Engineer: The target is a thioesterase domain-containing protein from Mycenaceae: MISRATAAMDAFHRSLPDAPFHDFKQIQGNLPAEEKRLNANILGFFLTGRGGPSKVTEPFGFAIGEKLKIVEMNVWERAGGGDVDSQLVVEVEITADMCNVFGAMNGACYAYLLDSLTISSMVMLGRIKGFDGTGLSQSMNIYWHHAALLGETIRVTTRSVFAGNRERLASCEIREKASGRLVSTGTHSFLHAGRATKL

The starting antibody Fv, numbered sequentially along each chain (H: heavy, L: light, target unprefixed), is: VH: QVQLVQSGAEVKKPGSSVKVSCKASGGTTDNYVYSWVRQAPGQGLEYLGWIDTDDGETKYNEKFKGRVTITADKSTSTAYMELSSLRSEDTAVYYCARSLKLLFGWYLTQYWGQGTMVTVSS VL: DVVMTQSPLSLPVTLGQPASISCRSSQSLVDKDGDTYLYWFQQRPGQSPRRLIYKASNRDSGVPDRFSGSGSGTDFTLKISRVEAEDVGVYYCMQDLEDPYTFGQGTKLEIK

Analyst: All structures and binding changes here are computed predictions, not lab measurements.

Engineer: Is H:Leu108Glu with L:Tyr54Arg a neutral change as far as binding goes?

Analyst: No, it's predicted to be very detrimental. H:Leu108, in CDR-H3, rests against Val75 and Trp76, while framework L:Tyr54 hydrogen-bonds to the target's Asn30 backbone. The variant has no reliable placement. A charge beside those hydrophobic residues is plausibly costly, but either swap could be responsible.

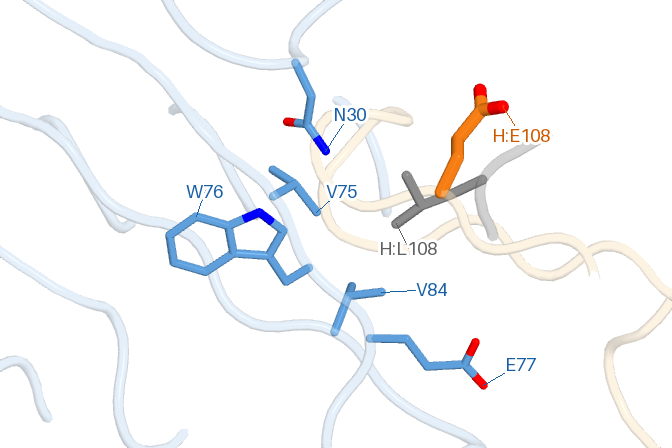
H:Leu108Glu overlaid on the earlier pose, with the old side chain gray, the new one orange, and target residues including Val75 and Trp76 blue. Each close-up shows one of several predicted models, with close polar atoms joined by dashes; the text counts only contacts that most of the models share.

Engineer: H:Trp106Phe with L:Asp33Tyr: keep or toss, binding-wise?

Analyst: Keep; predicted binding improves, making this the baseline. In CDR-H3, H:Phe106 retains tryptophan's contacts with target Asn30, Leu31, Pro32, Val75 and Ile128. In CDR-L1, L:Tyr33 lies against Glu34, which aspartate only grazes, perhaps relieving repulsion between acids. Elsewhere, H:Thr109 gains a hydrogen bond to Glu77 and L:Asp35 meets Pro32 and Ala33, while H:Gly27 and H:Tyr32 lose their hydrogen bonds to the target. Neither swap earns sole credit.

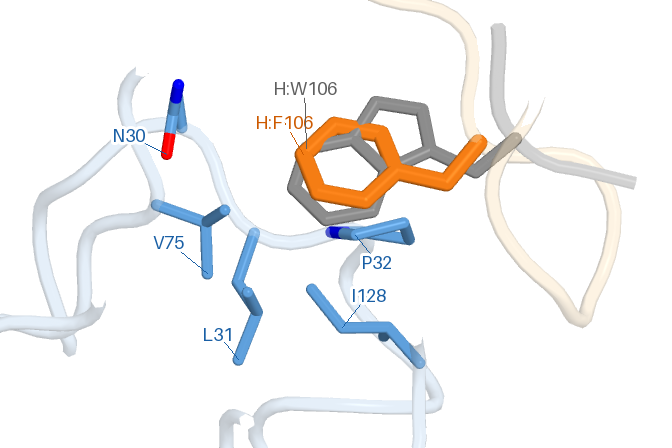
H:Trp106Phe amid target Asn30, Leu31, Pro32, Val75 and Ile128.

Engineer: Comment on whether H:Phe106Met with L:Tyr54Gln favours or disfavours binding.

Analyst: It strongly disfavours predicted binding. The swaps remove the ring beside Leu31 and Pro32 and the tyrosine bonded to target Asn30, and no convincing complex emerges. Flexible side chains may be poor substitutes for these flat, rigid surfaces.

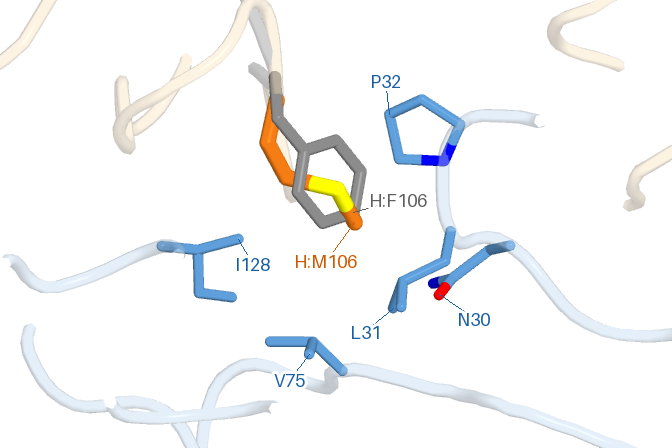
H:Phe106Met with target Leu31, Pro32, Val75 and Ile128.

Engineer: How's binding affected by H:Asp30Asn with H:Ser99Asp?

Analyst: Positively, in the prediction, so both join the baseline. In CDR-H1, H:Asp30 only brushes Gly82 and Asp83, whereas H:Asn30 hydrogen-bonds to the Gly82 backbone. A neutral amide can donate a hydrogen bond and may better suit an acidic neighbour. H:99, in CDR-H3, has no consistent target contact either way, so contacts don't explain any part it plays.

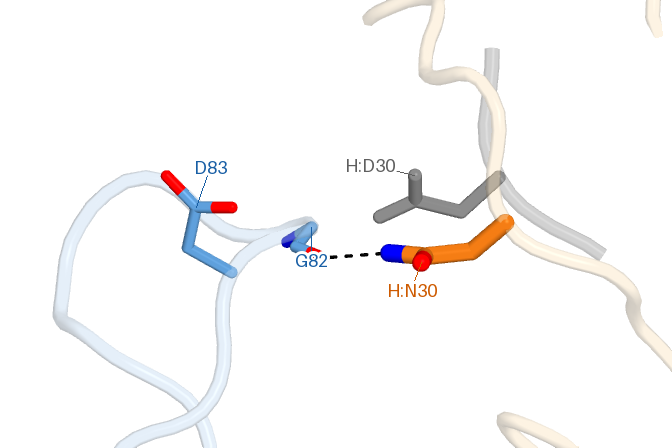
H:Asp30Asn beside target Gly82 and Asp83.

Engineer: Is H:Phe106Trp with H:Thr109Asn neutral for binding?

Analyst: No, it's modelled as detrimental. Tryptophan touches the same residues as phenylalanine, and H:Asn109 keeps threonine's hydrogen bond to Glu77, though not its packing. The antibody shifts: H:Tyr32 regains bonds to Glu77 and Gly82, but H:Leu108 leaves Val75, L:Tyr33 leaves Glu34 and L:Asp35 leaves Pro32. The larger ring may displace its neighbours, though its effect isn't isolated.

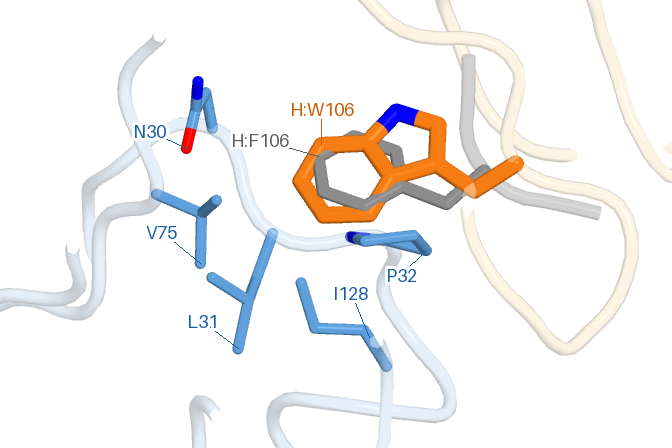
H:Phe106Trp among target Asn30, Leu31, Pro32, Val75 and Ile128.

Engineer: H:Thr28Asn with H:Leu100Val: keep or toss?

Analyst: Toss; computed binding worsens sharply. H:Thr28, in CDR-H1, has no lasting target contact in the baseline, while H:Leu100, in CDR-H3, leans on Glu77. Shorter, beta-branched valine might lose that reach or alter the loop, but without a dependable pose this remains a guess.

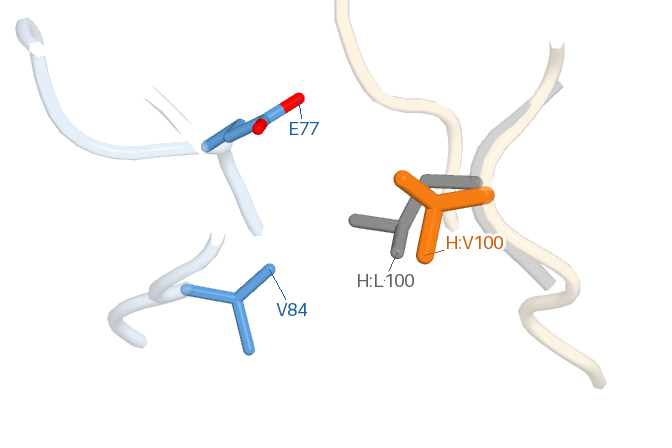
H:Leu100Val overlaid on the earlier pose, with target Glu77 and Val84.

Engineer: Does H:Leu103Ser with L:Tyr33Asp favour or disfavour binding?

Analyst: It's expected to disfavour binding heavily. H:Leu103, in CDR-H3, touches Ile2 and Ile128 and forms a backbone-to-backbone hydrogen bond with the latter. The variant can't be placed with confidence. Serine probably sacrifices hydrophobic packing, while aspartate returns a negative charge to the position facing Glu34.

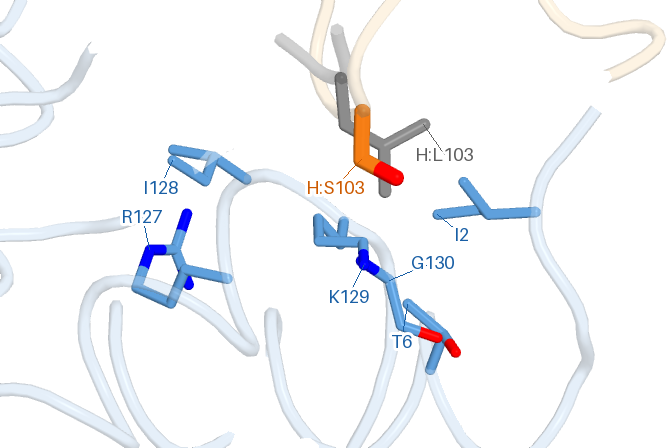
H:Leu103Ser near target Ile2, Ile128 and Lys129.

Engineer: How's binding affected by H:Leu103Lys with L:Tyr33Asn?

Analyst: Negatively, by prediction. Lysine keeps the backbone bond and packing with Ile128, trading Ile2 for Lys129 and Gly130. L:Asn33 gives up Glu34 for Arg14, bonding through its own backbone. Lysine's long carbon chain may partly imitate leucine, which could help explain a milder loss than in the serine variant.

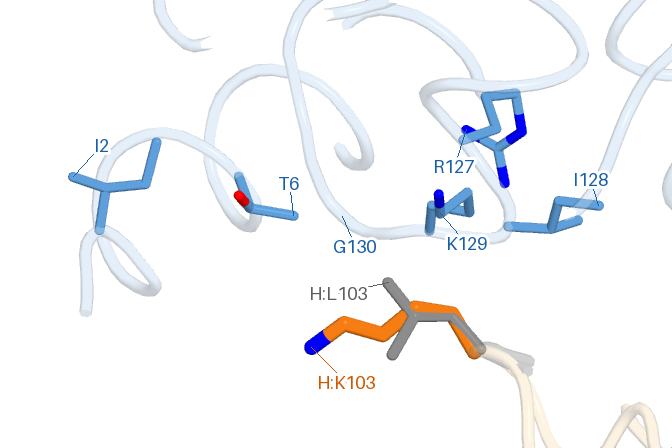
H:Leu103Lys with target Ile2, Ile128, Lys129 and Gly130.

Engineer: Is H:Phe106Glu with L:Tyr33Val a neutral change?

Analyst: No, it's highly detrimental to modelled binding, and no trustworthy pose results. Glutamate would bring a charge among Leu31, Pro32, Val75 and Ile128, probably shedding water with little compensation. Valine also removes the ring lying against Glu34.

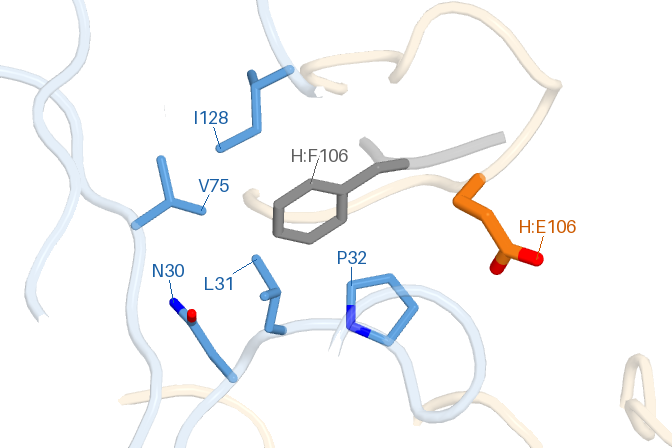
H:Phe106Glu amid target Leu31, Pro32, Val75 and Ile128.

Engineer: H:Thr109Lys with L:Tyr33Trp: keep or toss?

Analyst: Toss; predicted binding gets much worse. Replacing the threonine bonded to Glu77 with lysine might suggest a salt bridge, and tryptophan keeps an aromatic for Glu34, yet the variant finds no clear binding position. Both replacements are larger, so crowding is possible, though unconfirmed.

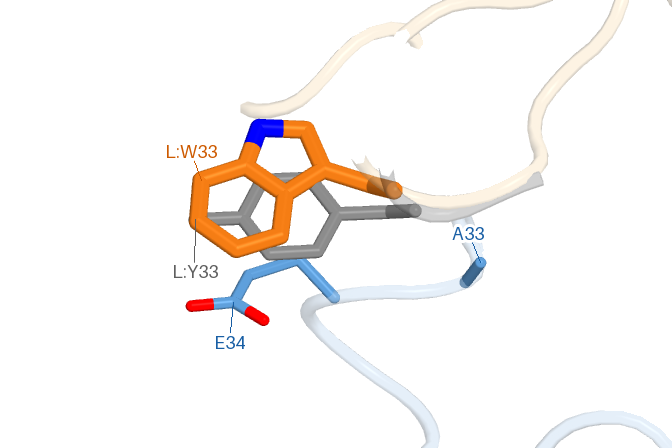
L:Tyr33Trp overlaid on the earlier pose, beside target Ala33 and Glu34.

Engineer: Comment on whether H:Phe104Val with H:Leu108Val favours binding.

Analyst: It greatly disfavours computed binding. In CDR-H3, H:104 moves from Asp10 and Arg127 to Glu35 and Ile128, and H:108 from Val75 and Trp76 to Glu77. H:Leu100 loses Glu77, while H:Leu103 picks up Gly130. The valines seem too short to preserve the original packing, though their separate costs are unknown.

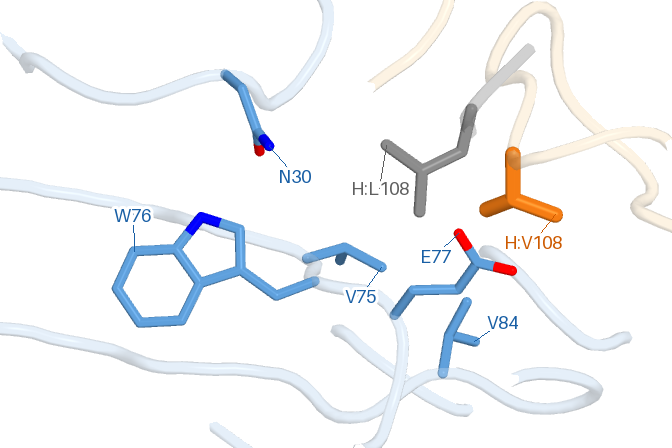
H:Leu108Val near target Val75, Trp76 and Glu77.

Engineer: How's binding affected by H:Leu103Asn with H:Phe106Tyr?

Analyst: Very negatively, according to the prediction, which leaves the pose uncertain. Asparagine replaces the leucine touching Ile2 and Ile128, and tyrosine adds a hydroxyl to the ring beside Leu31 and Val75. Both bring polar groups to largely nonpolar surfaces, where they may lack hydrogen-bond partners.

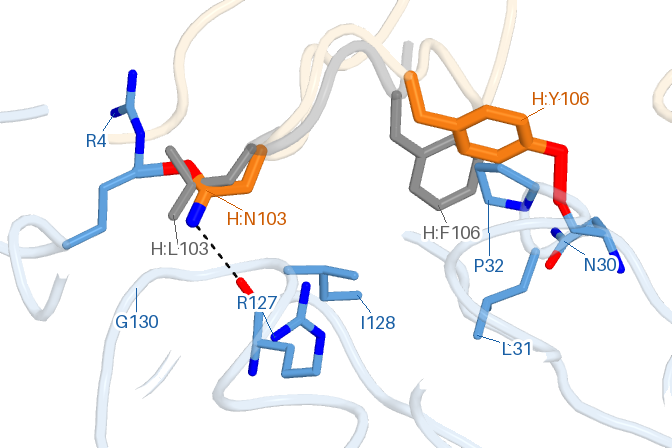
H:Leu103Asn and H:Phe106Tyr with target Asn30, Leu31, Pro32, Arg127 and Ile128.

Engineer: Is H:Thr109Ala with L:Asn58Phe neutral as far as binding goes?

Analyst: No, it's predicted to be beneficial, and it becomes the baseline. In CDR-L2, L:Phe58 keeps asparagine's contact with target Asn30 and extends over Gly29, where the lack of a side chain may suit a flat ring. H:Ala109 still touches Glu77 but loses the hydrogen bond. H:Tyr111 now supplies one, H:Phe104 gains Glu35, and H:Leu100 loses Glu77. The benefit could come from either swap or both.

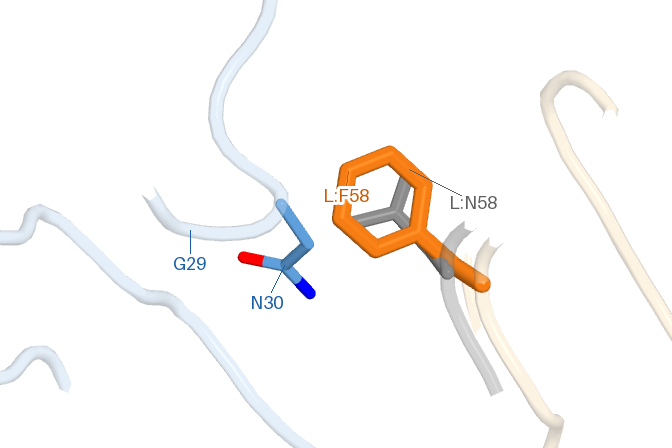
L:Asn58Phe beside target Gly29 and Asn30.

Engineer: H:Leu108Tyr with L:Tyr33Leu: keep or toss?

Analyst: Toss; expected binding falls steeply. H:Tyr108 retains Trp76 but exchanges Val75 for Glu77 and Val84, while L:Leu33 still meets Glu34. H:Phe106 loses target Asn30 and Leu31, and H:Phe104 loses Glu35. The bulkier tyrosine may unseat CDR-H3, though the light-chain swap could contribute.

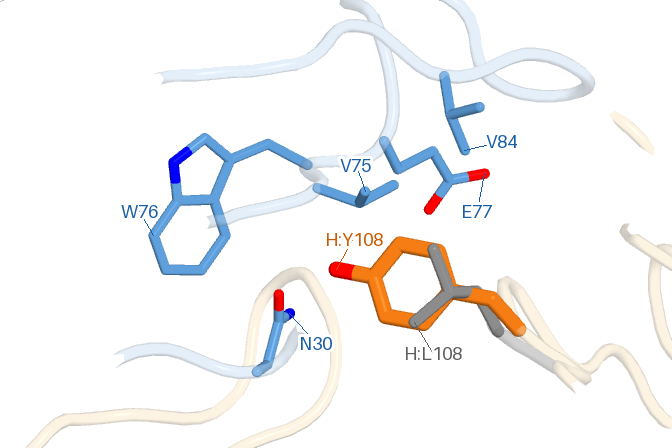
H:Leu108Tyr with target Val75, Trp76, Glu77 and Val84.

Engineer: Which design comes out best overall?

Analyst: The one carrying H:Asp30Asn, H:Ser99Asp, H:Trp106Phe, H:Thr109Ala, L:Asp33Tyr and L:Asn58Phe. It's predicted to bind far better than the start, with a confidently modelled interface. Its sequence is: VH: QVQLVQSGAEVKKPGSSVKVSCKASGGTTNNYVYSWVRQAPGQGLEYLGWIDTDDGETKYNEKFKGRVTITADKSTSTAYMELSSLRSEDTAVYYCARDLKLLFGFYLAQYWGQGTMVTVSS VL: DVVMTQSPLSLPVTLGQPASISCRSSQSLVDKYGDTYLYWFQQRPGQSPRRLIYKASFRDSGVPDRFSGSGSGTDFTLKISRVEAEDVGVYYCMQDLEDPYTFGQGTKLEIK

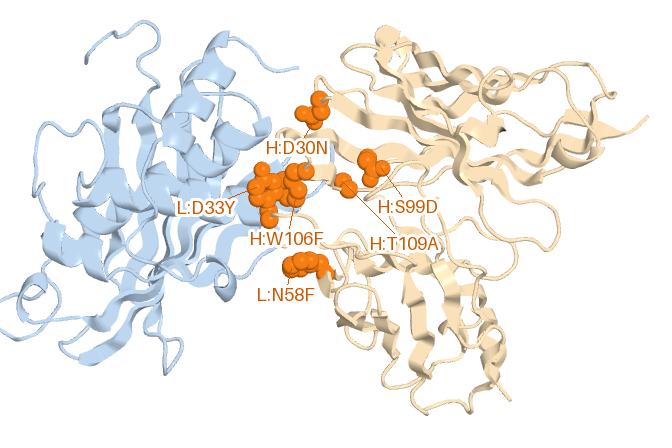
The whole final complex, with the target pale blue, the binder pale orange and side chains that differ from the start as orange spheres.

Engineer: What does this target want from a binder?

Analyst: The predictions favour a hydrophobic CDR-H3 with closely fitted side chains: leucine at H:103 against Ile128, phenylalanine at H:104 against Asp10, Glu35 and Arg127, phenylalanine at H:106 among Leu31, Pro32, Val75 and Ile128, and leucine at H:108 against Val75 and Trp76.

Around that core, they favour light-chain aromatics, with L:Tyr33 on Glu34 and L:Tyr54 and L:Phe58 on target Asn30. Neutral hydrogen-bond donors complete the interface: H:Asn30 for the Gly82 backbone, and H:Tyr111 for Glu77 alongside a small residue at H:109.

They disfavour variants that put charged or more polar side chains at H:103, H:106 or H:108, resize H:Leu108, shorten H:Leu100 or H:Phe104, enlarge H:109, or replace L:Tyr33 or L:Tyr54. Because the swaps all come in pairs, each single-position preference is an inference.